# Reading a minibinder's interface with alpha-galactosidase

The surface covered by this 72-residue minibinder lay on a flowering-plant alpha-galactosidase: a patch of beta strands bearing aromatic and aliphatic side chains, bordered by more polar loops. All structures and binding outcomes described here were computational predictions, not measurements.

Target sequence: MTHWKCLAIAVNQDKLGVQGKKVKKNGELEVWAGEPSGKRVAVILWNRGDSKATISAEWSEIGLKSSAIVDACDLWEHTTTHSLQQQIQATLQSHACKMYILAPQ

Starting binder: MYDYYIGRTFWVAEQELIKGKPYSTIYQGKLLERKGDRLVFNAEDLETEKIVELILKIRDIGTPKVVIALIN

This is the structural model for those sequences.
Amino acid sequence: MTHWKCLAIAVNQDKLGVQGKKVKKNGELEVWAGEPSGKRVAVILWNRGDSKATISAEWSEIGLKSSAIVDACDLWEHTTTHSLQQQIQATLQSHACKMYILAPQ
Amino acid sequence: MYDYYIGRTFWVAEQELIKGKPYSTIYQGKLLERKGDRLVFNAEDLETEKIVELILKIRDIGTPKVVIALIN
């Protein structure tokens, strides 16, 4: 589970939930979100295209309150960005992804 | 540790370097069991929509090769 060195994303006390879904698509740029369990949201930013691109996900698009203050754990980099507002954004190489666990404060 | 999550749904992202550039393959599926140092998933490849048996080495999880996330 720990696959990464950020906060422990593993502690999920909820029963099996709904599968994650594609919540936004712009050409070959996609955002996927796991359904909020009341505390955390899993997010993928995915560049399925052939060129480098920037992908953003606003809180309202992924099931978080627009006013939420969010800590984001980057599962590839094992880093946490604290107190994000309104959105998360990443610039991705072609065919690359970023996966985050988002925790509202 | 992983035994607590058998039956739970995950995203699995595998990463391969092709000519120095990352290429991600992303799966969504259920953890079926732990067999020694490996995890077995029944998962859908999100690009092809094909269902596969996905087997991961536990030591690779959290490295640049593969990350996983509970999606609830």

The binder met this surface with strands 1, 2 and 5 and several loops. Each variant was made from the template, meaning the best design so far, and compared with it. Mutations carried forward only when a variant became the new template.

## The target's loop around Q19 and strand around H95

The first variant combined L70E and N72E. Binder L70, on strand 5, had grazed target A42, while the terminal N72 had brushed target L16, G17 and E35. The calculation showed no real preference, and the template stayed. E70 still grazed A42 and E72 just reached target V18, so both acids probably sat too loosely to matter.

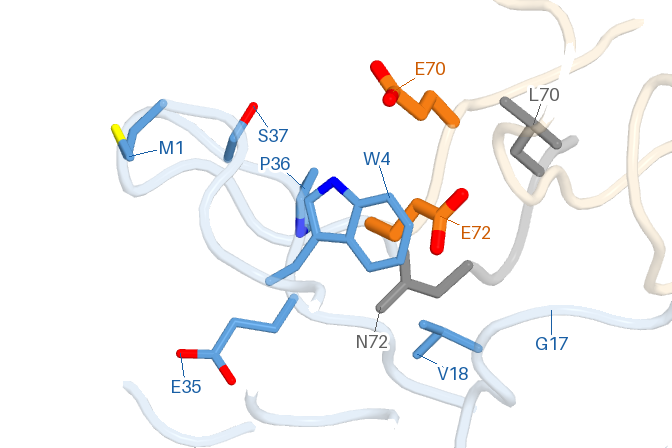
L70E and N72E with target G17, V18 and E35, showing old side chains in gray, new ones in orange and target residues in blue. In every panel, a dashed line is a polar contact in that particular model; some don't hold up in repeat predictions, and the text doesn't count them.

Q28S shortened a strand 2 glutamine that had rested on target Q19 and hydrogen-bonded to the backbone of target G20. It was favored by the calculation and became the template. Serine kept only a faint contact with Q19, so the contacts did not explain the gain.

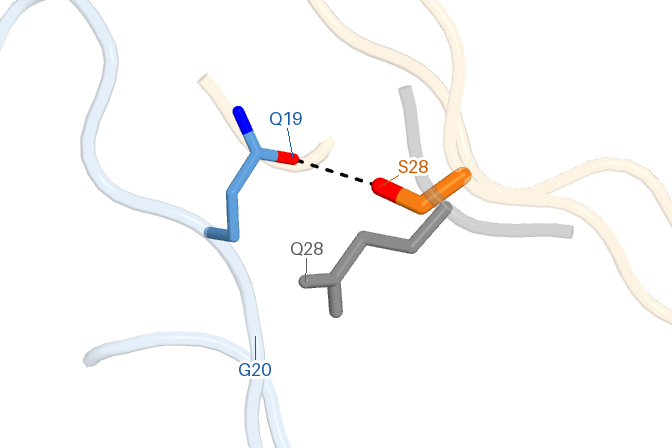
Q28S beside target Q19 and G20.

Y5F came with S24N. The binder's loop residue Y5 had skimmed target V11, and S24 had paired backbones with target H95, lain against A96 and C97, and hydrogen-bonded to the C97 backbone. The calculation favored the pair, and both were carried forward. N24 preserved those interactions, F5 settled against V11, and binder R8 gained target L16, although binder P22 lost target Q93. Better nonpolar packing may have helped, but neither mutation was tested alone.

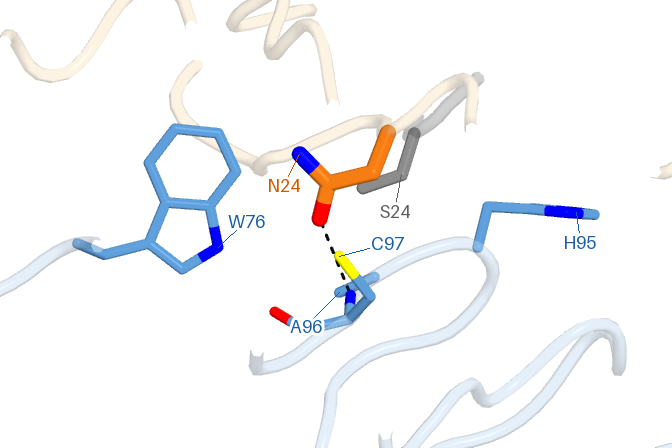
S24N with target W76, H95, A96 and C97.

## The hydrophobic face and its borders

I26K, L46I and E47D were made together. Binder I26 had sat on target I44, W46 and C97, binder L46 on target W32 and W46, and binder E47 on target W46 and R48. This variant was strongly disfavored, and the model could not place it reliably. Forcing a charged lysine into a hydrophobic site was a plausible cause, though the loop mutations could have contributed.

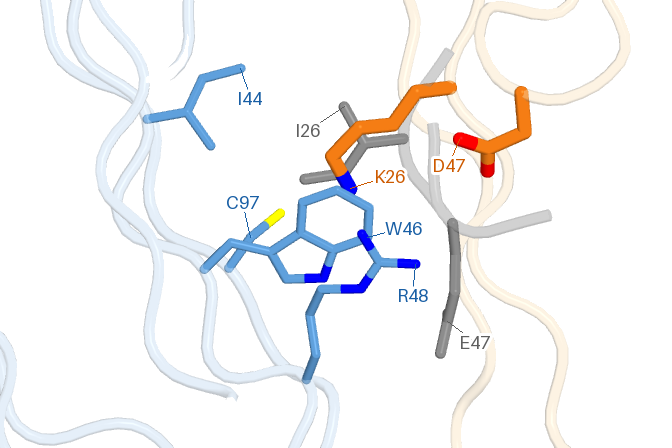
I26K and E47D with target I44, W46, R48 and C97.

Another variant joined E47D to A13V and P22Y. Binder A13 had touched target W76, P22 had leaned on target A96, and E47 had lain along target W46 and R48. The calculation disfavored it heavily. Yet V13 added target C97 and M99, and D47 kept W46 while forming a salt bridge with R48. Y22 found no lasting partner, and binder R8 lost target L16. Removing proline's backbone constraint may have outweighed the new contacts.

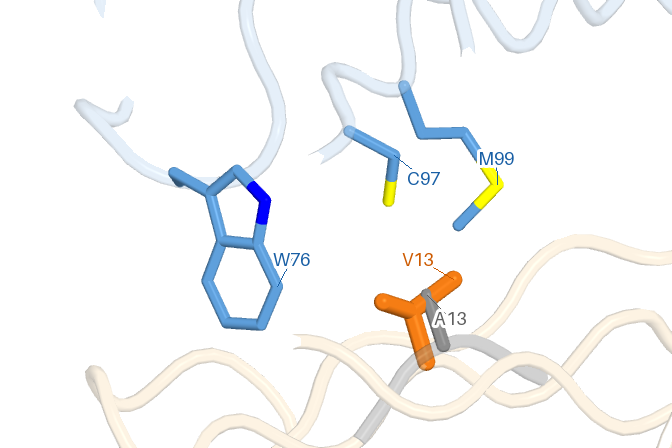
A13V with target W76, C97 and M99.

I58E and I71L altered two binder loop residues, the former without a regular target partner and the latter lightly touching target G17 through G20. The pair was disfavored. E58 remained unengaged, L71 rested on target Q19, and binder Y2 gained target W4, while R8 lost target L16. The cost may have arisen within the binder, as the contacts gave no clear reason.

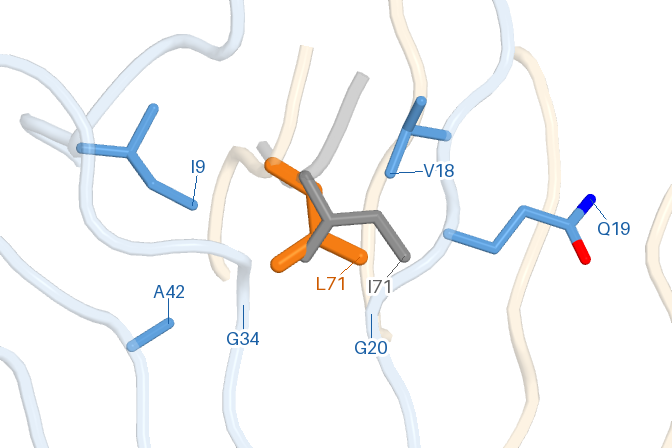
I71L near target V18, Q19 and G20.

W11F was paired with P64K. On strand 1, binder W11 had filled a pocket lined by target G20, W32, A33, A42, I44 and M99, while P64 had brushed target W76. The variant was neither favored nor disfavored, and it was not kept. F11 reached the same pocket residues, suggesting that a smaller aromatic ring sufficed, and K64 still brushed W76. The binder shifted, bringing its A69 onto target M99 but giving up contacts with target V11 and L16.

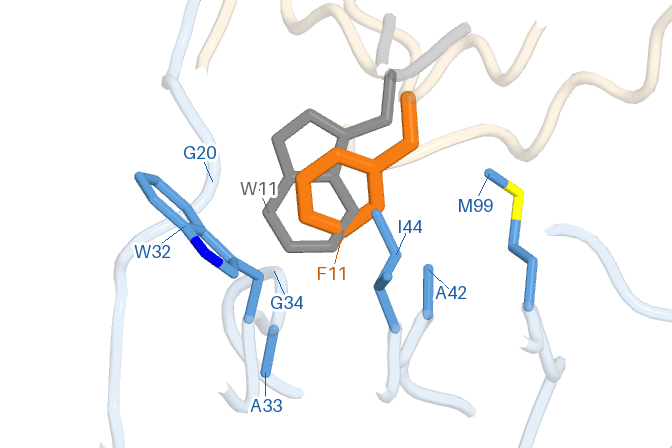
W11F among target W32, A33, A42, I44 and M99.

On strand 5, V66L and L70F changed a valine that had grazed target W76 and a leucine that by then rested on target V11. The calculation strongly disfavored the combination. L66 stayed marginal, while F70 lay against target I9 and A10 and made a backbone hydrogen bond with A10. Binder R8 again lost target L16, but that had also happened in the neutral W11F/P64K variant, so it seemed insufficient as an explanation.

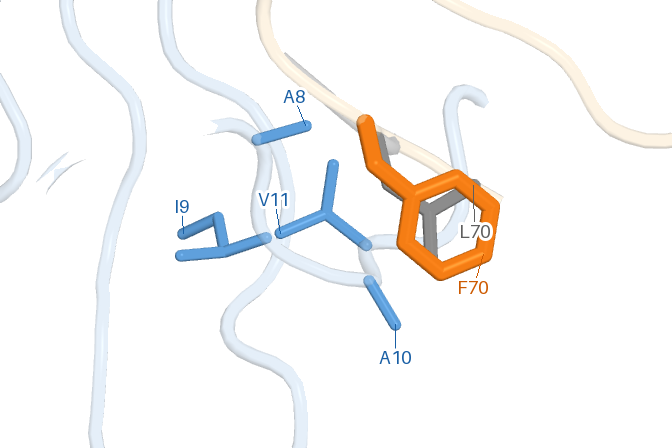
L70F beside target I9, A10 and V11.

R8W, W11S and I26V changed the binder residues that had covered, respectively, target L16, the pocket around A42, and the I44/W46/C97 patch. They were disfavored by a wide margin. The binder moved, with W8 lying on target V11, N12 and Q13. S11 only skimmed I44 and M99, and V26 held W46 alone. The smaller side chains at 11 and 26 probably left the hydrophobic face underfilled, although their effects could not be separated from that of R8W.

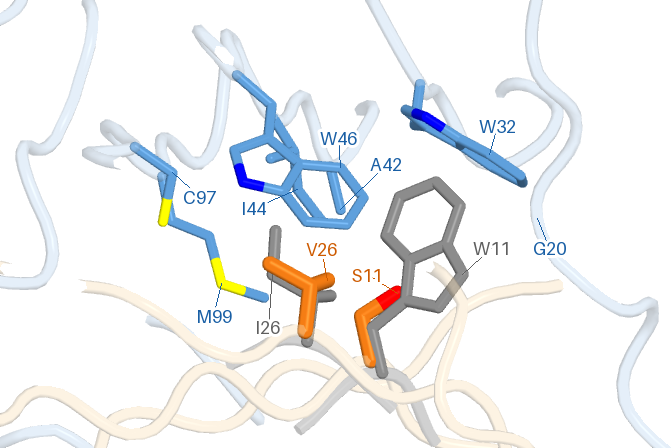
W11S and I26V with target W32, A42, I44, W46, C97 and M99.

## The rim near target R48 and A96

Y23F, E47S and R59Y came as a set. Binder Y23 had lain against target H95, E47 against target W46 and R48, and R59 had lacked a consistent partner. The calculation disfavored this variant. F23 retained H95 and Y59 stayed unengaged, but S47 hardly reached either former neighbor, and binder R8 lost target L16. Serine may have been too short to cover the tryptophan, and it offered no charge to complement the arginine.

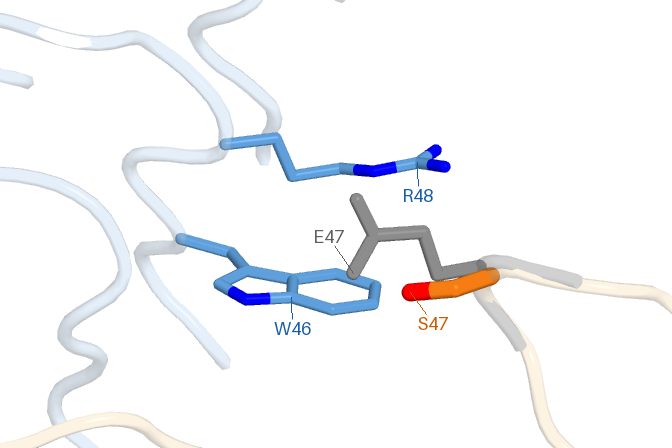
E47S beside target W46 and R48.

P22L and V66A replaced the binder proline on target A96 and the valine at the fringe of target W76. The result was strongly disfavored. L22 left A96 and only brushed target S94 and H95, while A66 remained peripheral. Binder K21 gained a hydrogen bond to S94, as it had in the P22Y variant, hinting that this stretch rearranged without proline.

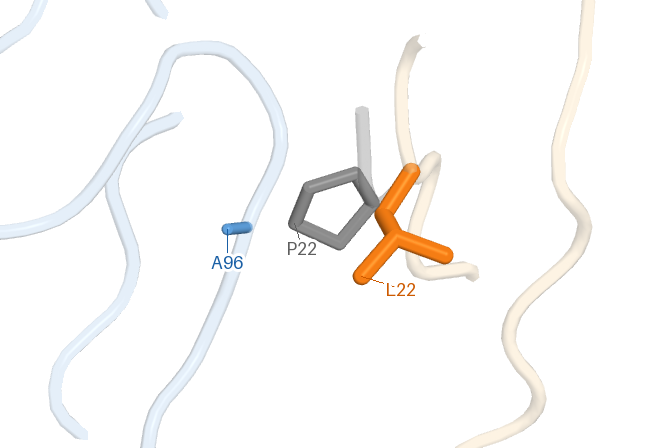
P22L next to target A96.

M1Y, E47H and P64H all fell in binder loops, where M1 had contacted target W4, E47 had spanned target W46 and R48, and P64 had grazed target W76. The calculation came down heavily against them. Y1 had no stable contact, H64 still grazed W76, and H47 hydrogen-bonded to R48 but no longer covered W46. Uncovering both W4 and W46 may have cost more than the hydrogen bond returned.

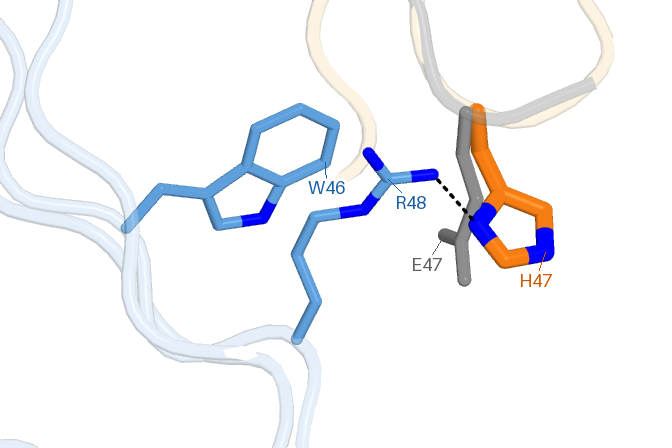
E47H with target W46 and R48.

## The pocket beside target G20 and the flank at W76 and H78

W11F and P64K were tried again, now with S28Q. Binder W11 had occupied the pocket, P64 had skimmed target W76, and S28 had no persistent contact in this template. The calculation favored the variant, and all three mutations entered the template. F11 kept the pocket contacts and K64 stayed peripheral, while Q28 lay on target Q19 and G20 and regained its hydrogen bond to the G20 backbone. Binder A69 also gained target M99, the L70 backbone hydrogen-bonded to target R40, and N72 met target K15.

Since W11F/P64K alone had been neutral, glutamine made the difference in this setting. Serine had been preferred in the starting background, so the value of Q28 apparently depended on other residues, perhaps the smaller ring at 11, which shared G20 with it.

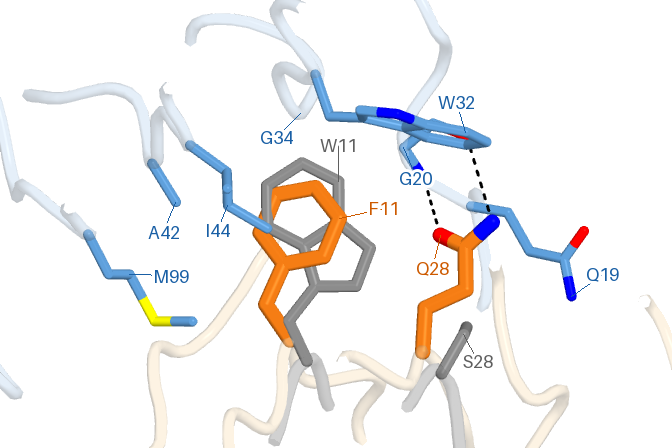
W11F and S28Q with target Q19, G20, W32, A42, I44 and M99.

M1Y, F11Y and N72S followed. Binder M1 had rested on target W4, F11 had filled the pocket, and N72 had touched target K15 and hydrogen-bonded to its backbone. This set was strongly disfavored. Y11 made a hydrogen bond to the backbone of target A33, but it and binder Q28 lost their packing against target G20. Y1 let go of W4, and S72 merely grazed target V18. The buried hydroxyl, the loosened ends or both could have been responsible.

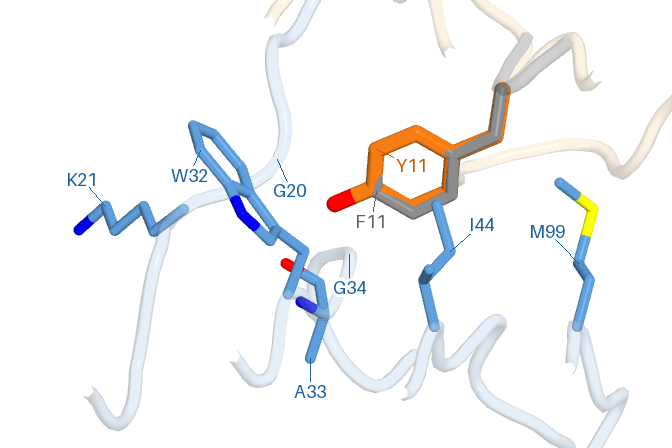
F11Y among target G20, W32, A33, I44 and M99.

V66I added a carbon to a binder side chain that had only just reached target W76. The calculation was essentially indifferent, so valine stayed. Isoleucine made the same faint contact and, being beta-branched like valine, probably suited the strand equally well.

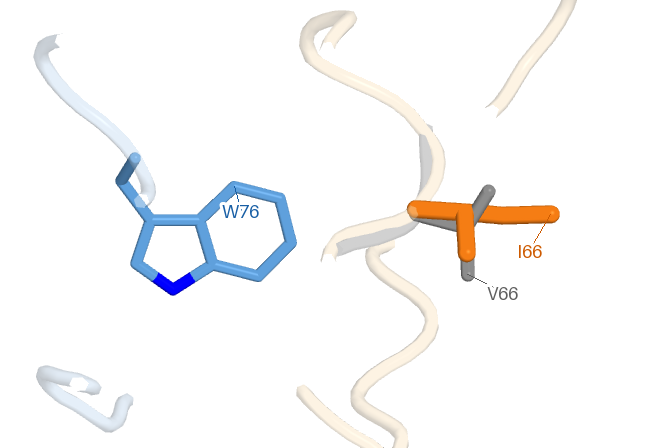
V66I near target W76.

F11M, P22G and E47V replaced the binder's pocket ring, a proline now lightly touching target S94, H95 and A96, and the glutamate on target W46 and R48. Together they were heavily disfavored. M11 kept target A33, A42 and I44 but lost G20, W32 and M99. G22 retained the light contacts, and V47 held only W46. A less completely filled pocket, a looser backbone and the missing acid were all plausible costs.

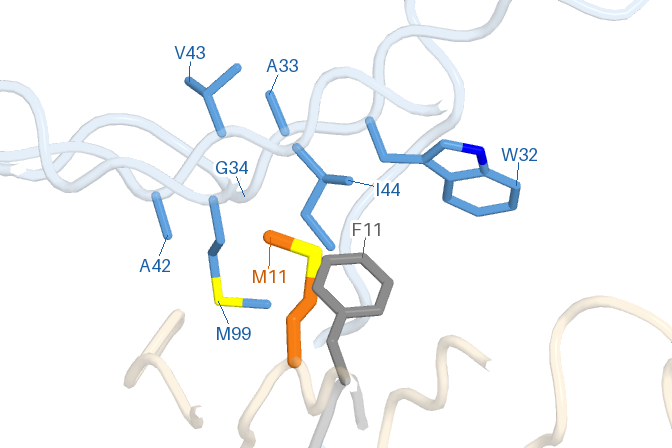
F11M with target W32, A33, A42, I44 and M99.

G62D gave a side chain to a binder loop glycine whose backbone had hydrogen-bonded to target H78. This single mutation was disfavored by the calculation. D62 made no lasting contact, and although binder K64 reached H78 and A13 reached target M99, F11 and A69 lost M99 and E47 lost target W46. Glycine probably allowed a loop shape or close approach that aspartate could not match.

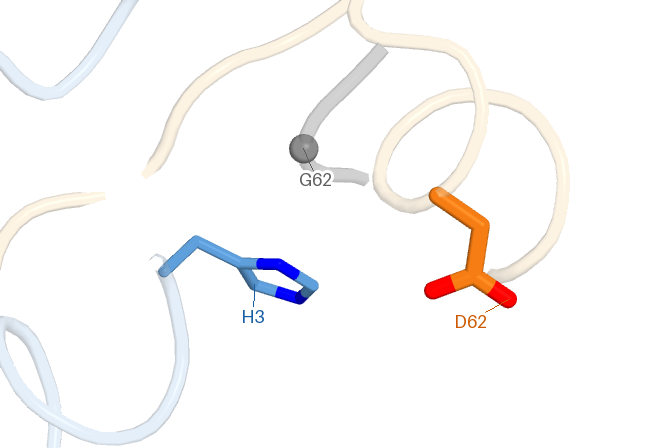
G62D with target H3, the old binder laid onto the new pose.

Y4W, F11Y and I26W enlarged three binder residues. Y4 had made no regular contact, F11 had sat in the pocket, and I26 had covered target I44, W46 and C97. The calculation strongly disfavored the variant and gave it no dependable placement. Crowding at 11 and 26, which both bore on I44, was a reasonable guess.

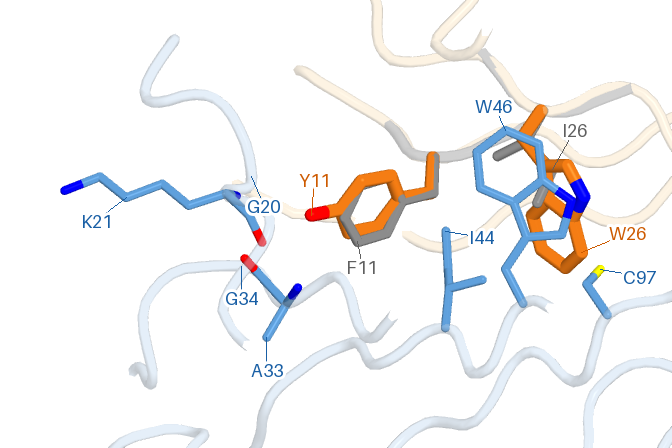
F11Y and I26W with target G20, A33, I44, W46 and C97, the variant laid onto the template's pose.

## The whole interface

The best design was the W11F/S28Q/P64K variant, strongly favored over the start and with a confidently predicted interface. Because position 28 had returned to glutamine, its net mutations were Y5F, W11F, S24N and P64K.

Final binder: MYDYFIGRTFFVAEQELIKGKPYNTIYQGKLLERKGDRLVFNAEDLETEKIVELILKIRDIGTKKVVIALIN

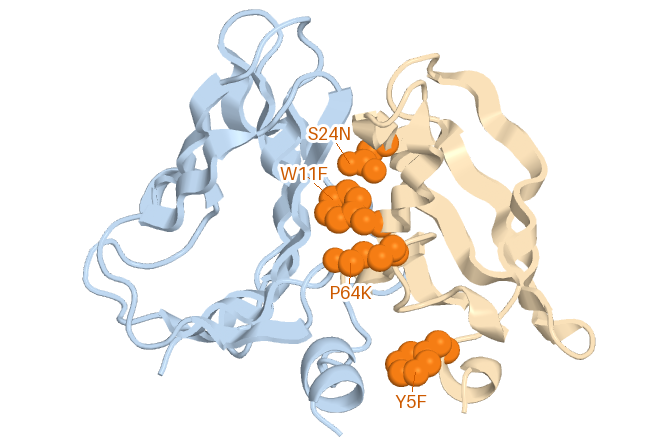
The final complex, with the target in pale blue, the binder in pale orange and side chains that differ from the start as orange spheres.

The predictions favored a closely fitted hydrophobic center: phenylalanine or tryptophan at binder position 11, and isoleucine at 26 over target I44, W46 and C97. Binder L46, V67 and A69 extended that cover across target W32, W76 and M99.

Around the center, they favored asparagine at binder position 24, which paired backbones with target H95, together with phenylalanine at 5. They also favored keeping proline at 22, glutamate at 47 against target W46 and R48, and glycine at 62 beside target H78. Position 28 depended on context, with serine preferred at the start and glutamine alongside F11 and K64.

The changes to avoid, by these predictions, were aspartate at 62; serine, methionine or tyrosine at 11; lysine, valine or tryptophan at 26; tyrosine at 1; and the replacements tried for P22 and E47. Apart from G62D, these warnings came from combined mutations, so individual blame remained uncertain. Several disfavored variants gained a hydrogen bond or salt bridge, and the predictions generally favored preserving the existing fit over trading it for a new polar contact.